# Nanobody replacements against a mannose-6-phosphate isomerase-like protein

The target is a mannose-6-phosphate isomerase-like protein (cupin superfamily) from Streptomyces.

Target sequence: MEPKEPIALDKAFASFSECWSPRIVAAVNDYDVRIAKFEGEHVWHAHENTDEFFLVLDGEVHLGLREPAGERTVVLTRGSVFTVPRGTYHKPSAPERAEVLLFEPAGTLSVGDRHEEVPAHVDVTTGRALT

Starting nanobody, numbered sequentially along the chain: EVQLVESGGGLVQPGGSLRLSCAASGFTLSYKEMSWVRQAPGKGLEWVSYIDEGGDITNYADSVKGRFTISRDNSKNTLYLQMNSLRAEDTASYYCARVKGLFGKLDVWGQGTLVTVSS

Backbone model:
Amino acid sequence: MEPKEPIALDKAFASFSECWSPRIVAAVNDYDVRIAKFEGEHVWHAHENTDEFFLVLDGEVHLGLREPAGERTVVLTRGSVFTVPRGTYHKPSAPERAEVLLFEPAGTLSVGDRHEEVPAHVDVTTGRALT
Amino acid sequence: EVQLVESGGGLVQPGGSLRLSCAASGFTLSYKEMSWVRQAPGKGLEWVSYIDEGGDITNYADSVKGRFTISRDNSKNTLYLQMNSLRAEDTASYYCARVKGLFGKLDVWGQGTLVTVSS
């Protein structure tokens, strides 16, 4: 079914409970606009050929980054944006429930092209429809 | 269980001062923006003040600017409202509330503490 109406993000977030399980809310050209709930730890991973945009809608997100200069953590508070460049190994985490908007090409895998062992609580997906 | 509990209300004469406290439990205050809201007897809700997660950004309603100061002590998981130069029109129940999302929605409220400013 093609989306023909605006999507209220509060309602979209209320439609699912799973963390680390991105939902597609819109398409722009060949990109998805996705939303996800973050809580606890994701997995260290990298996307070889795609950048990943983060907008924190609620709560606080910590992004571990492995860069040539060393490892660091970027803290994203509500209203913050950040783009992880392609090829950069990163691990999202949130100490308490956070709500995040993601923007990345359609078909991008949630755990990237390279990743450490995926925990059971992480949904390995190219994005899910809202239900 | 997420909870906000206000304290410090009471009877005070005009020109006096009170400090309200808001103890947060069930969540970490430093991850959340907070507000104070009041309701005078028989009136609607009036927003009073706002503070961001770190206490760097604060805002006040015109009716309280220069007299009230919002602050937070994240190590104690506690929000404060210092009220000086109190007036009869400040008589109200005062609520602390947690901000959710980008547009000022308040998702968790305390039970309120009554401030009465009277001779």

All structures here are modelled, so read every effect on binding as a prediction rather than a measurement.

## p.Thr28Ser + p.Ser30Asn

Against the starting design, p.Thr28Ser + p.Ser30Asn is a predicted loser for binding. In CDR1, Thr28 makes backbone and side-chain hydrogen bonds to target Glu96, while Ser30 grazes target Glu60. The mutant has no reliable pose. Serine keeps the hydroxyl, so threonine's methyl may help orient it, but Asn30 could equally be responsible.

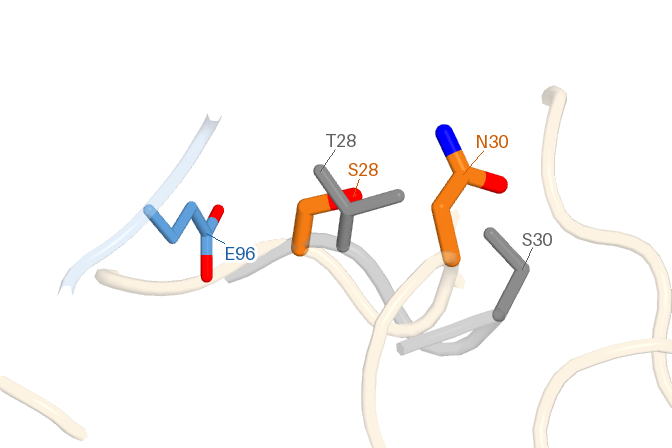
The p.Thr28Ser + p.Ser30Asn site, with old side chains in gray, new ones in orange and target Glu96 in blue. These views use one predicted model apiece and draw its polar contacts as dashes; the description keeps to bonds found in a majority of the models.

## p.Thr28Asn + p.Leu102Tyr

For p.Thr28Asn + p.Leu102Tyr, the computed verdict is detrimental. Leu102, in CDR3, rests against target Leu57 and Arg78, and the mutant cannot be placed with confidence. Tyrosine may be too bulky there, or asparagine may fail to reproduce Thr28's hydrogen bonds to target Glu96.

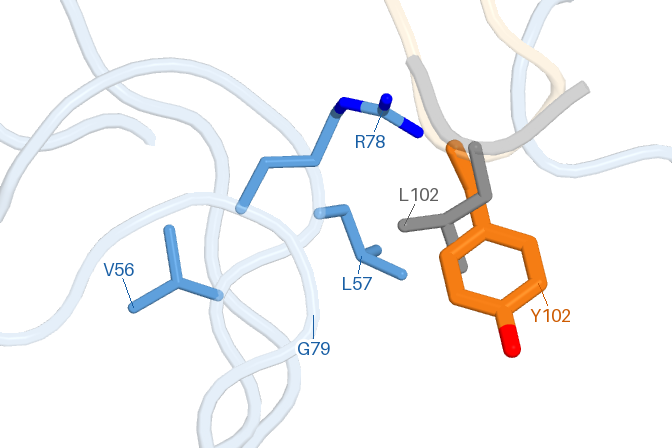
The p.Leu102Tyr replacement beside target Val56, Leu57, Arg78 and Gly79.

## p.Asp52Asn + p.Gly54Pro

The p.Asp52Asn + p.Gly54Pro mutant shows better predicted binding and becomes the running best. Neither CDR2 position touches the target steadily, before or after, so contacts do not explain the gain. Proline may stiffen the loop, or removing a negative charge may suit this largely acidic site.

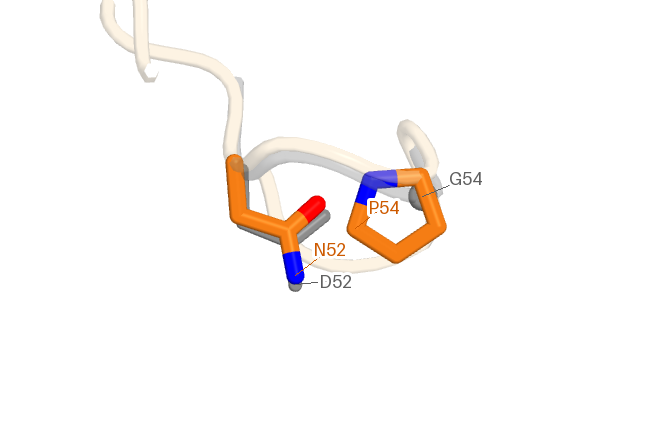
The p.Asp52Asn + p.Gly54Pro replacements, with no target residue near enough to draw.

## p.Phe27Arg + p.Lys105Tyr

After p.Phe27Arg + p.Lys105Tyr, the nanobody is expected to bind far more loosely than the running best. Phe27, in CDR1, only brushes target Glu96, whereas Lys105, in CDR3, forms a salt bridge with target Asp10. The new contacts are uncertain, but tyrosine lacks the charge for that bridge, and losing Phe27 may unsettle CDR1.

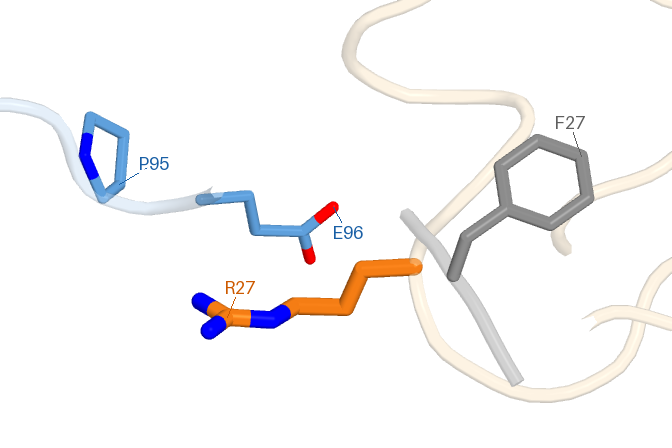
The p.Phe27Arg replacement, overlaid on the earlier pose, near target Pro95 and Glu96.

## p.Tyr31Leu + p.Lys32Asn

Compared with the running best, the binder carrying p.Tyr31Leu + p.Lys32Asn shows a large loss of predicted affinity. In CDR1, Tyr31 lies against target Glu60, Pro95 and Glu96, and Lys32 pairs with target Asp58. No dependable pose emerges. Losing the salt bridge is a plausible cause, though this mutant does not separate the replacements.

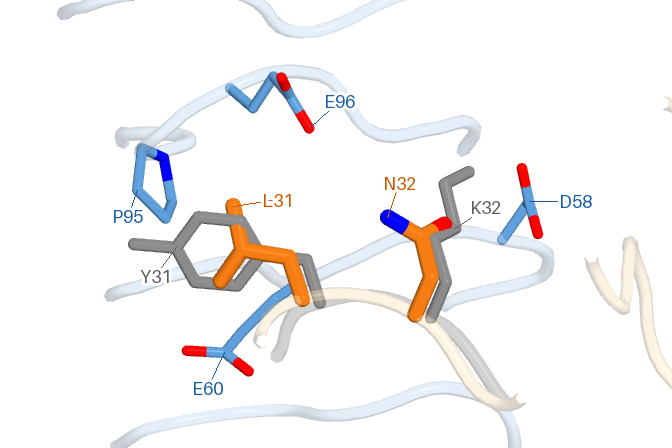
The p.Tyr31Leu + p.Lys32Asn replacements with target Asp58, Glu60, Pro95 and Glu96.

## p.Phe27Ile + p.Lys105Ile

The p.Phe27Ile + p.Lys105Ile mutant is a predicted loser by a wide margin, and its placement is unresolved. Ile105 cannot form a salt bridge with target Asp10. Ile27 stays hydrophobic, but its branched shape may support the loop less well than a ring.

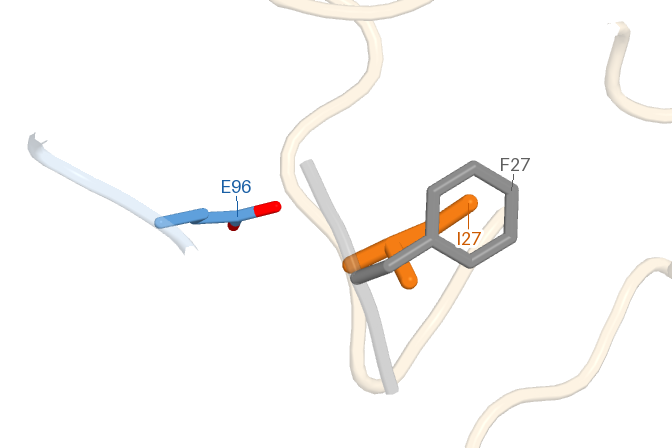
The p.Phe27Ile replacement near target Glu96.

## p.Lys100Asn + p.Gly101Lys

The computed verdict on p.Lys100Asn + p.Gly101Lys is strongly detrimental. In CDR3, Lys100 forms salt bridges with target Asp58 and Glu99, while Gly101 makes backbone hydrogen bonds to target Asp58 and Arg78. The mutant finds no convincing pose. Shifting the charge along the loop may both miss the carboxylates and crowd the backbone.

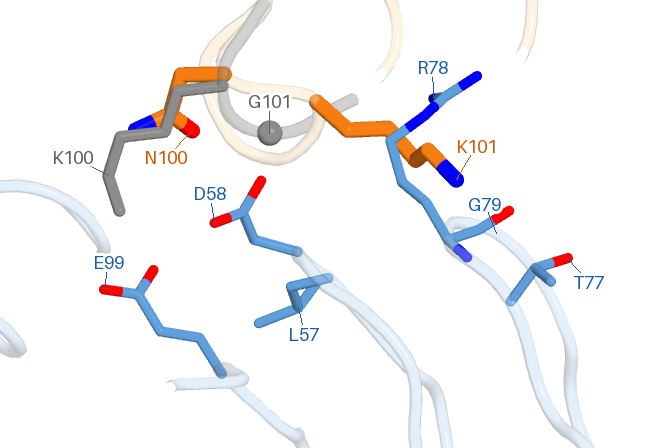
The p.Lys100Asn + p.Gly101Lys replacements, overlaid on the earlier pose, with target Leu57, Asp58, Thr77, Arg78, Gly79 and Glu99.

## p.Tyr31Arg + p.Lys100Arg

The p.Tyr31Arg + p.Lys100Arg mutant shows far poorer predicted binding, with no trustworthy pose. Both positions face acidic target residues, Tyr31 at Glu60 and Glu96 and Lys100 at Asp58 and Glu99. Complementary charge thus seems insufficient, perhaps because arginine's broad guanidinium fits one or both places badly.

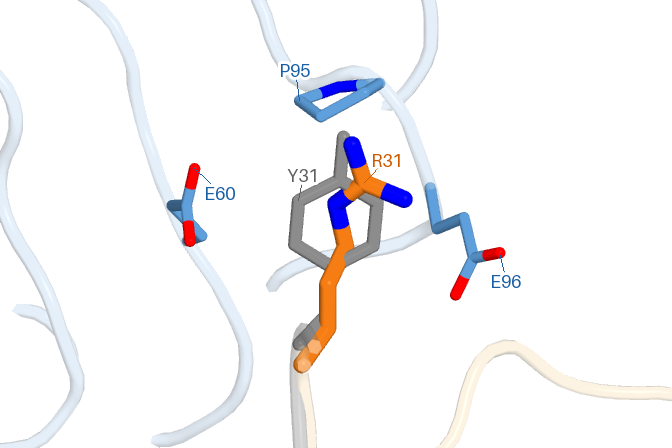
The p.Tyr31Arg replacement beside target Glu60, Pro95 and Glu96.

## p.Phe27Met + p.Leu102Glu

After p.Phe27Met + p.Leu102Glu, binding is expected to be much looser, and the new contacts are unclear. Glutamate puts a negative charge where leucine meets target Leu57, close to target Asp58, which may outweigh any attraction to target Arg78. Loss of the Phe27 ring may also contribute.

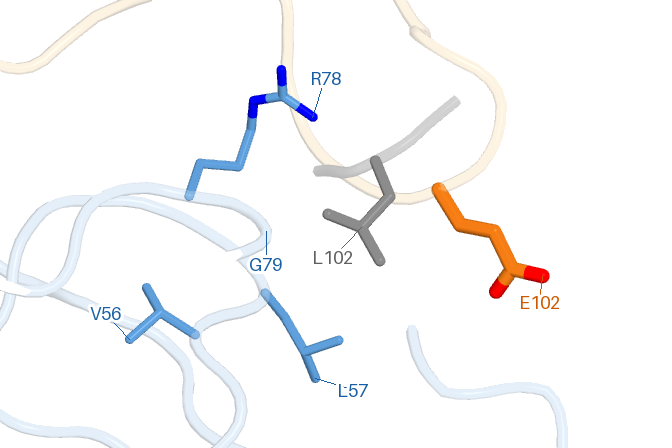
The p.Leu102Glu replacement, overlaid on the earlier pose, with target Val56, Leu57, Arg78 and Gly79.

## p.Phe27Arg + p.Gly101Leu

Relative to the running best, p.Phe27Arg + p.Gly101Leu brings a large loss of computed affinity. The model offers no firm placement. A side chain at position 101 could obstruct the backbone's approach to target Asp58 and Arg78, although Arg27 also appears in an earlier losing mutant.

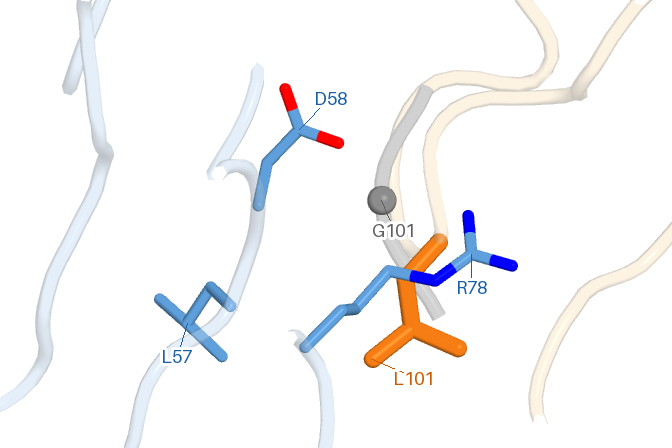
The p.Gly101Leu replacement beside target Leu57, Asp58 and Arg78.

## p.Phe27Met + p.Leu102Ile

The predictions make p.Phe27Met + p.Leu102Ile a heavy loser for binding, without a settled pose. Both replacements remain hydrophobic, which suggests that shape matters, either within CDR1 or where Leu102 meets target Leu57 and Arg78.

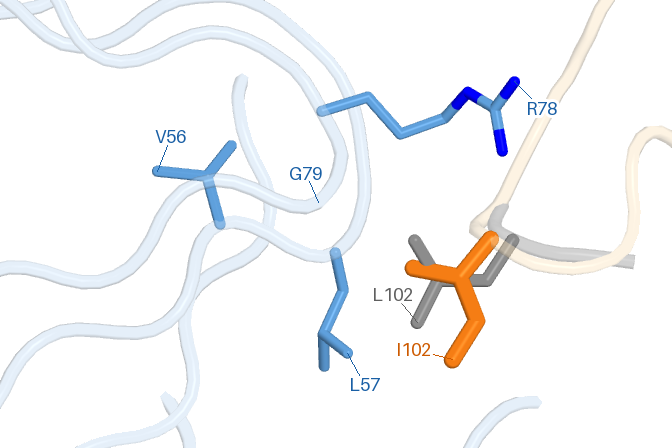
The p.Leu102Ile replacement with target Val56, Leu57, Arg78 and Gly79.

## p.Tyr31Leu + p.Glu33Ala

For p.Tyr31Leu + p.Glu33Ala, the computed verdict is strongly beneficial, and this mutant becomes the running best. Leu31 covers target Glu60, Pro95 and Glu96 as tyrosine does, so the ring appears dispensable. That points to Asn32 as the likelier problem in the earlier Leu31 mutant.

Also in CDR1, Glu33 leans on target Arg78 and forms a salt bridge with it, whereas Ala33 scarcely reaches it. Binder Tyr50 gains a hydrogen bond to that arginine. Lys100 trades its salt bridge with target Asp58 for packing, and Lys105 loses its bridge to target Asp10. The smaller alanine may let target Arg78 settle against CDR2, but neither replacement can take sole credit.

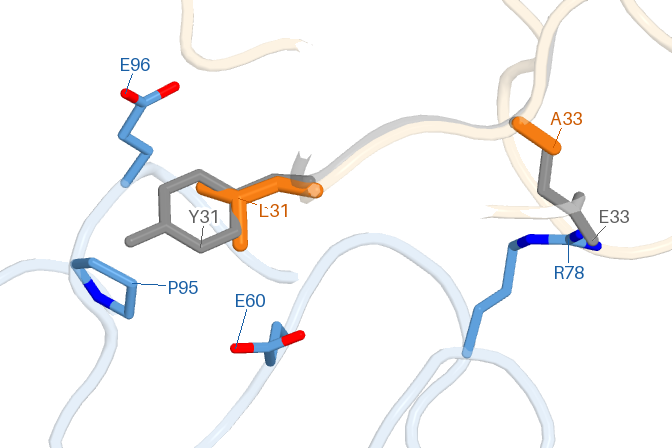
The p.Tyr31Leu + p.Glu33Ala replacements with target Glu60, Arg78, Pro95 and Glu96.

## p.Lys100Leu + p.Leu102Pro

The p.Lys100Leu + p.Leu102Pro mutant shows far poorer modelled binding than the new running best, and its orientation is uncertain. Leucine cannot keep Lys100's salt bridge to target Glu99. Proline may distort CDR3 and sacrifice Leu102's packing against target Arg78.

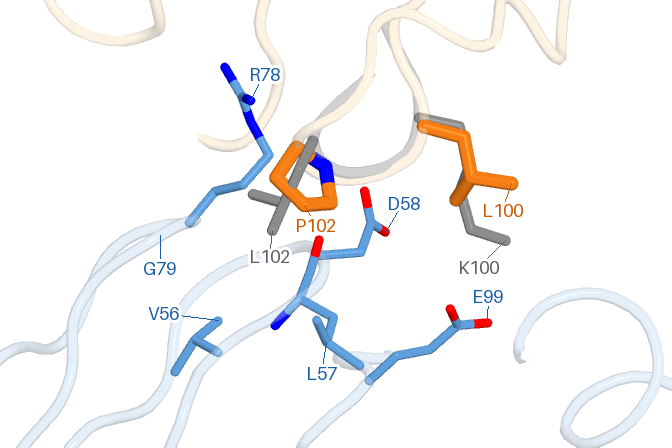
The p.Lys100Leu + p.Leu102Pro replacements with target Val56, Leu57, Asp58, Arg78, Gly79 and Glu99.

## p.Glu53Asp + p.Leu102Tyr

After p.Glu53Asp + p.Leu102Tyr, the nanobody is predicted to bind much more loosely. In the running best, Glu53 of CDR2 and Leu102 both press against target Arg78, with Glu53 adding a salt bridge. The mutant's contacts are unresolved, but aspartate may be too short, or tyrosine too large.

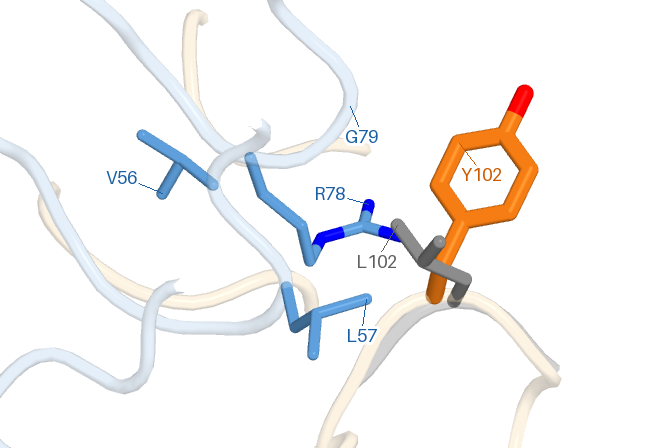
The p.Leu102Tyr replacement near target Val56, Leu57, Arg78 and Gly79.

## p.Leu31Arg + p.Leu102His

Compared with the running best, the binder carrying p.Leu31Arg + p.Leu102His shows a steep loss of predicted affinity. It has no reliable pose. Both leucines give way to polar side chains, which may pack less well against target Pro95 and the aliphatic stem of target Arg78, respectively.

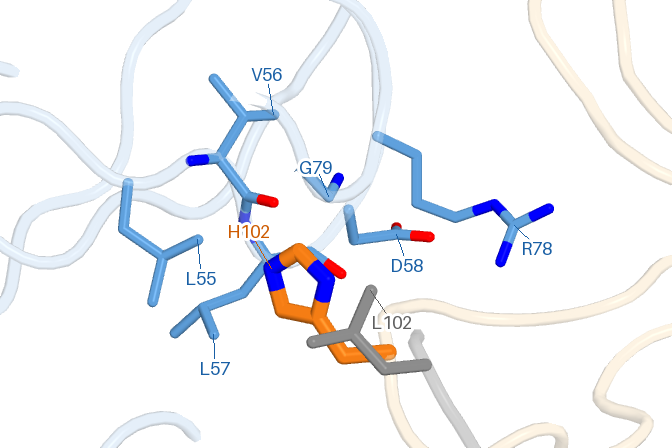
The p.Leu102His replacement, overlaid on the earlier pose, with target Leu55 to Asp58, Arg78 and Gly79.

## p.Thr28Tyr + p.Glu53Ile

The p.Thr28Tyr + p.Glu53Ile mutant is a predicted loser by a large margin and cannot be placed securely. Isoleucine removes the charge that pairs with target Arg78, while tyrosine probably holds its hydroxyl too far out to mimic Thr28 at target Glu96.

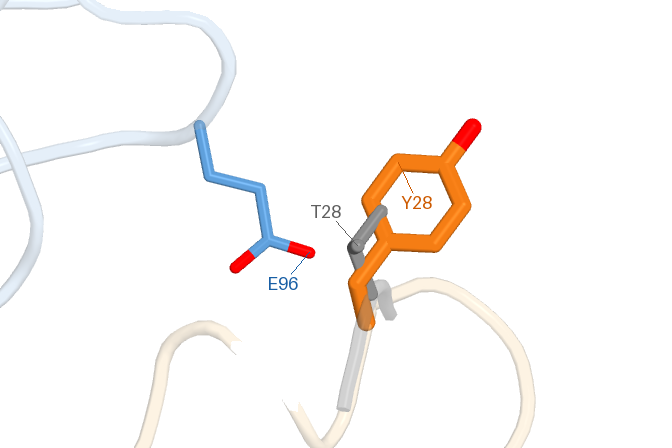
The p.Thr28Tyr replacement beside target Glu96.

## p.Lys32Tyr + p.Ala33Gly

The computed verdict on p.Lys32Tyr + p.Ala33Gly is strongly detrimental. Lys32's salt bridge to target Asp58 disappears, and Tyr32 merely skims target Glu96 and Arg97. Gly33, like alanine, hardly contacts target Arg78. Binder Lys100 and Lys105 regain their bridges to target Asp58 and Asp10, respectively, without rescuing the design. This suggests that Lys32's bridge is especially valuable, though glycine's flexibility could also cost something.

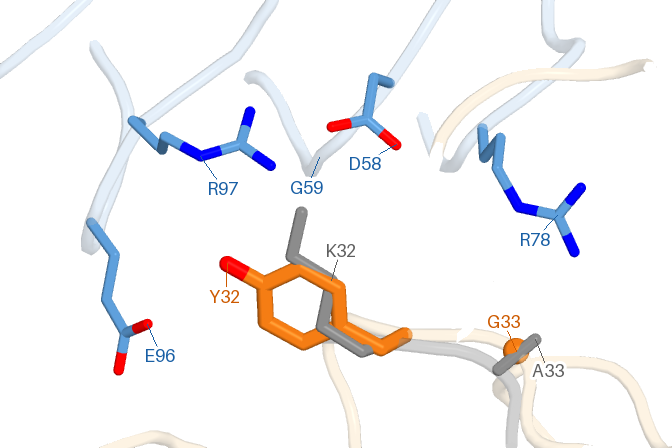
The p.Lys32Tyr + p.Ala33Gly replacements with target Asp58, Gly59, Arg78, Glu96 and Arg97.

## p.Ala33Trp + p.Gly101Val

The p.Ala33Trp + p.Gly101Val mutant shows far poorer predicted binding and yields no dependable pose. Both replacements add bulk near target Arg78. Tryptophan may crowd it, and valine may disturb the backbone hydrogen bonds that Gly101 makes to it and to target Asp58.

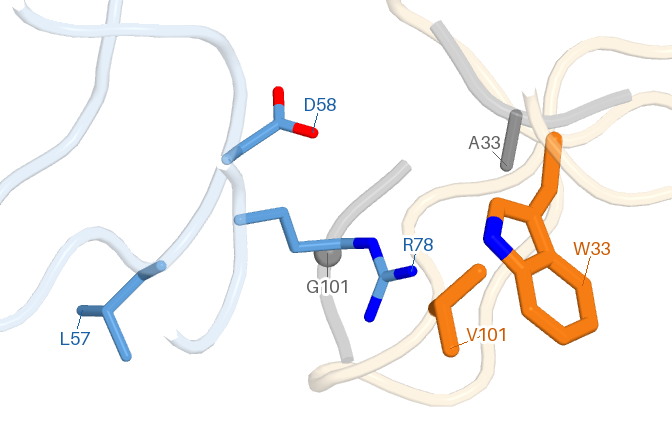
The p.Ala33Trp + p.Gly101Val replacements beside target Leu57, Asp58 and Arg78.

## p.Tyr31Leu + p.Glu33Ala + p.Asp52Asn + p.Gly54Pro

The overall best design carries these four replacements. It is predicted to bind far better than the starting nanobody, with moderate confidence in its modelled interface.

Final sequence: EVQLVESGGGLVQPGGSLRLSCAASGFTLSLKAMSWVRQAPGKGLEWVSYINEPGDITNYADSVKGRFTISRDNSKNTLYLQMNSLRAEDTASYYCARVKGLFGKLDVWGQGTLVTVSS

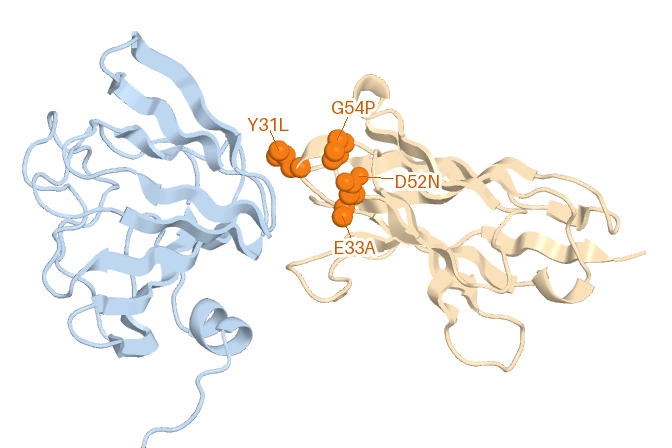
The whole final complex, with the target in pale blue, the binder in pale orange and the changed side chains as orange spheres.

## What this target wants from a binder

Opposite the target's acidic residues, the predictions favor lysine at binder position 32 for target Asp58, lysine at 100 for target Glu99, and threonine at 28 for hydrogen bonds to target Glu96. Leucine at 31 suffices to cover target Glu60, Pro95 and Glu96.

Around target Arg78, they favor a hydrogen bond from Tyr50, a salt bridge from Glu53, packing from Leu102 and the unobstructed backbone of Gly101. Small Ala33 is favored together with Leu31, as is Asn52 with Pro54, away from direct contact.

The predictions disfavor mutants that remove the charge at binder positions 32 or 100, put arginine at 31, enlarge Gly101, or replace Phe27, Thr28, Glu53 or Leu102, even conservatively. Because the replacements come in pairs, each single-position preference is an inference. Overall, the placement of charges and the fit of side chains appear to matter more than accumulating salt bridges.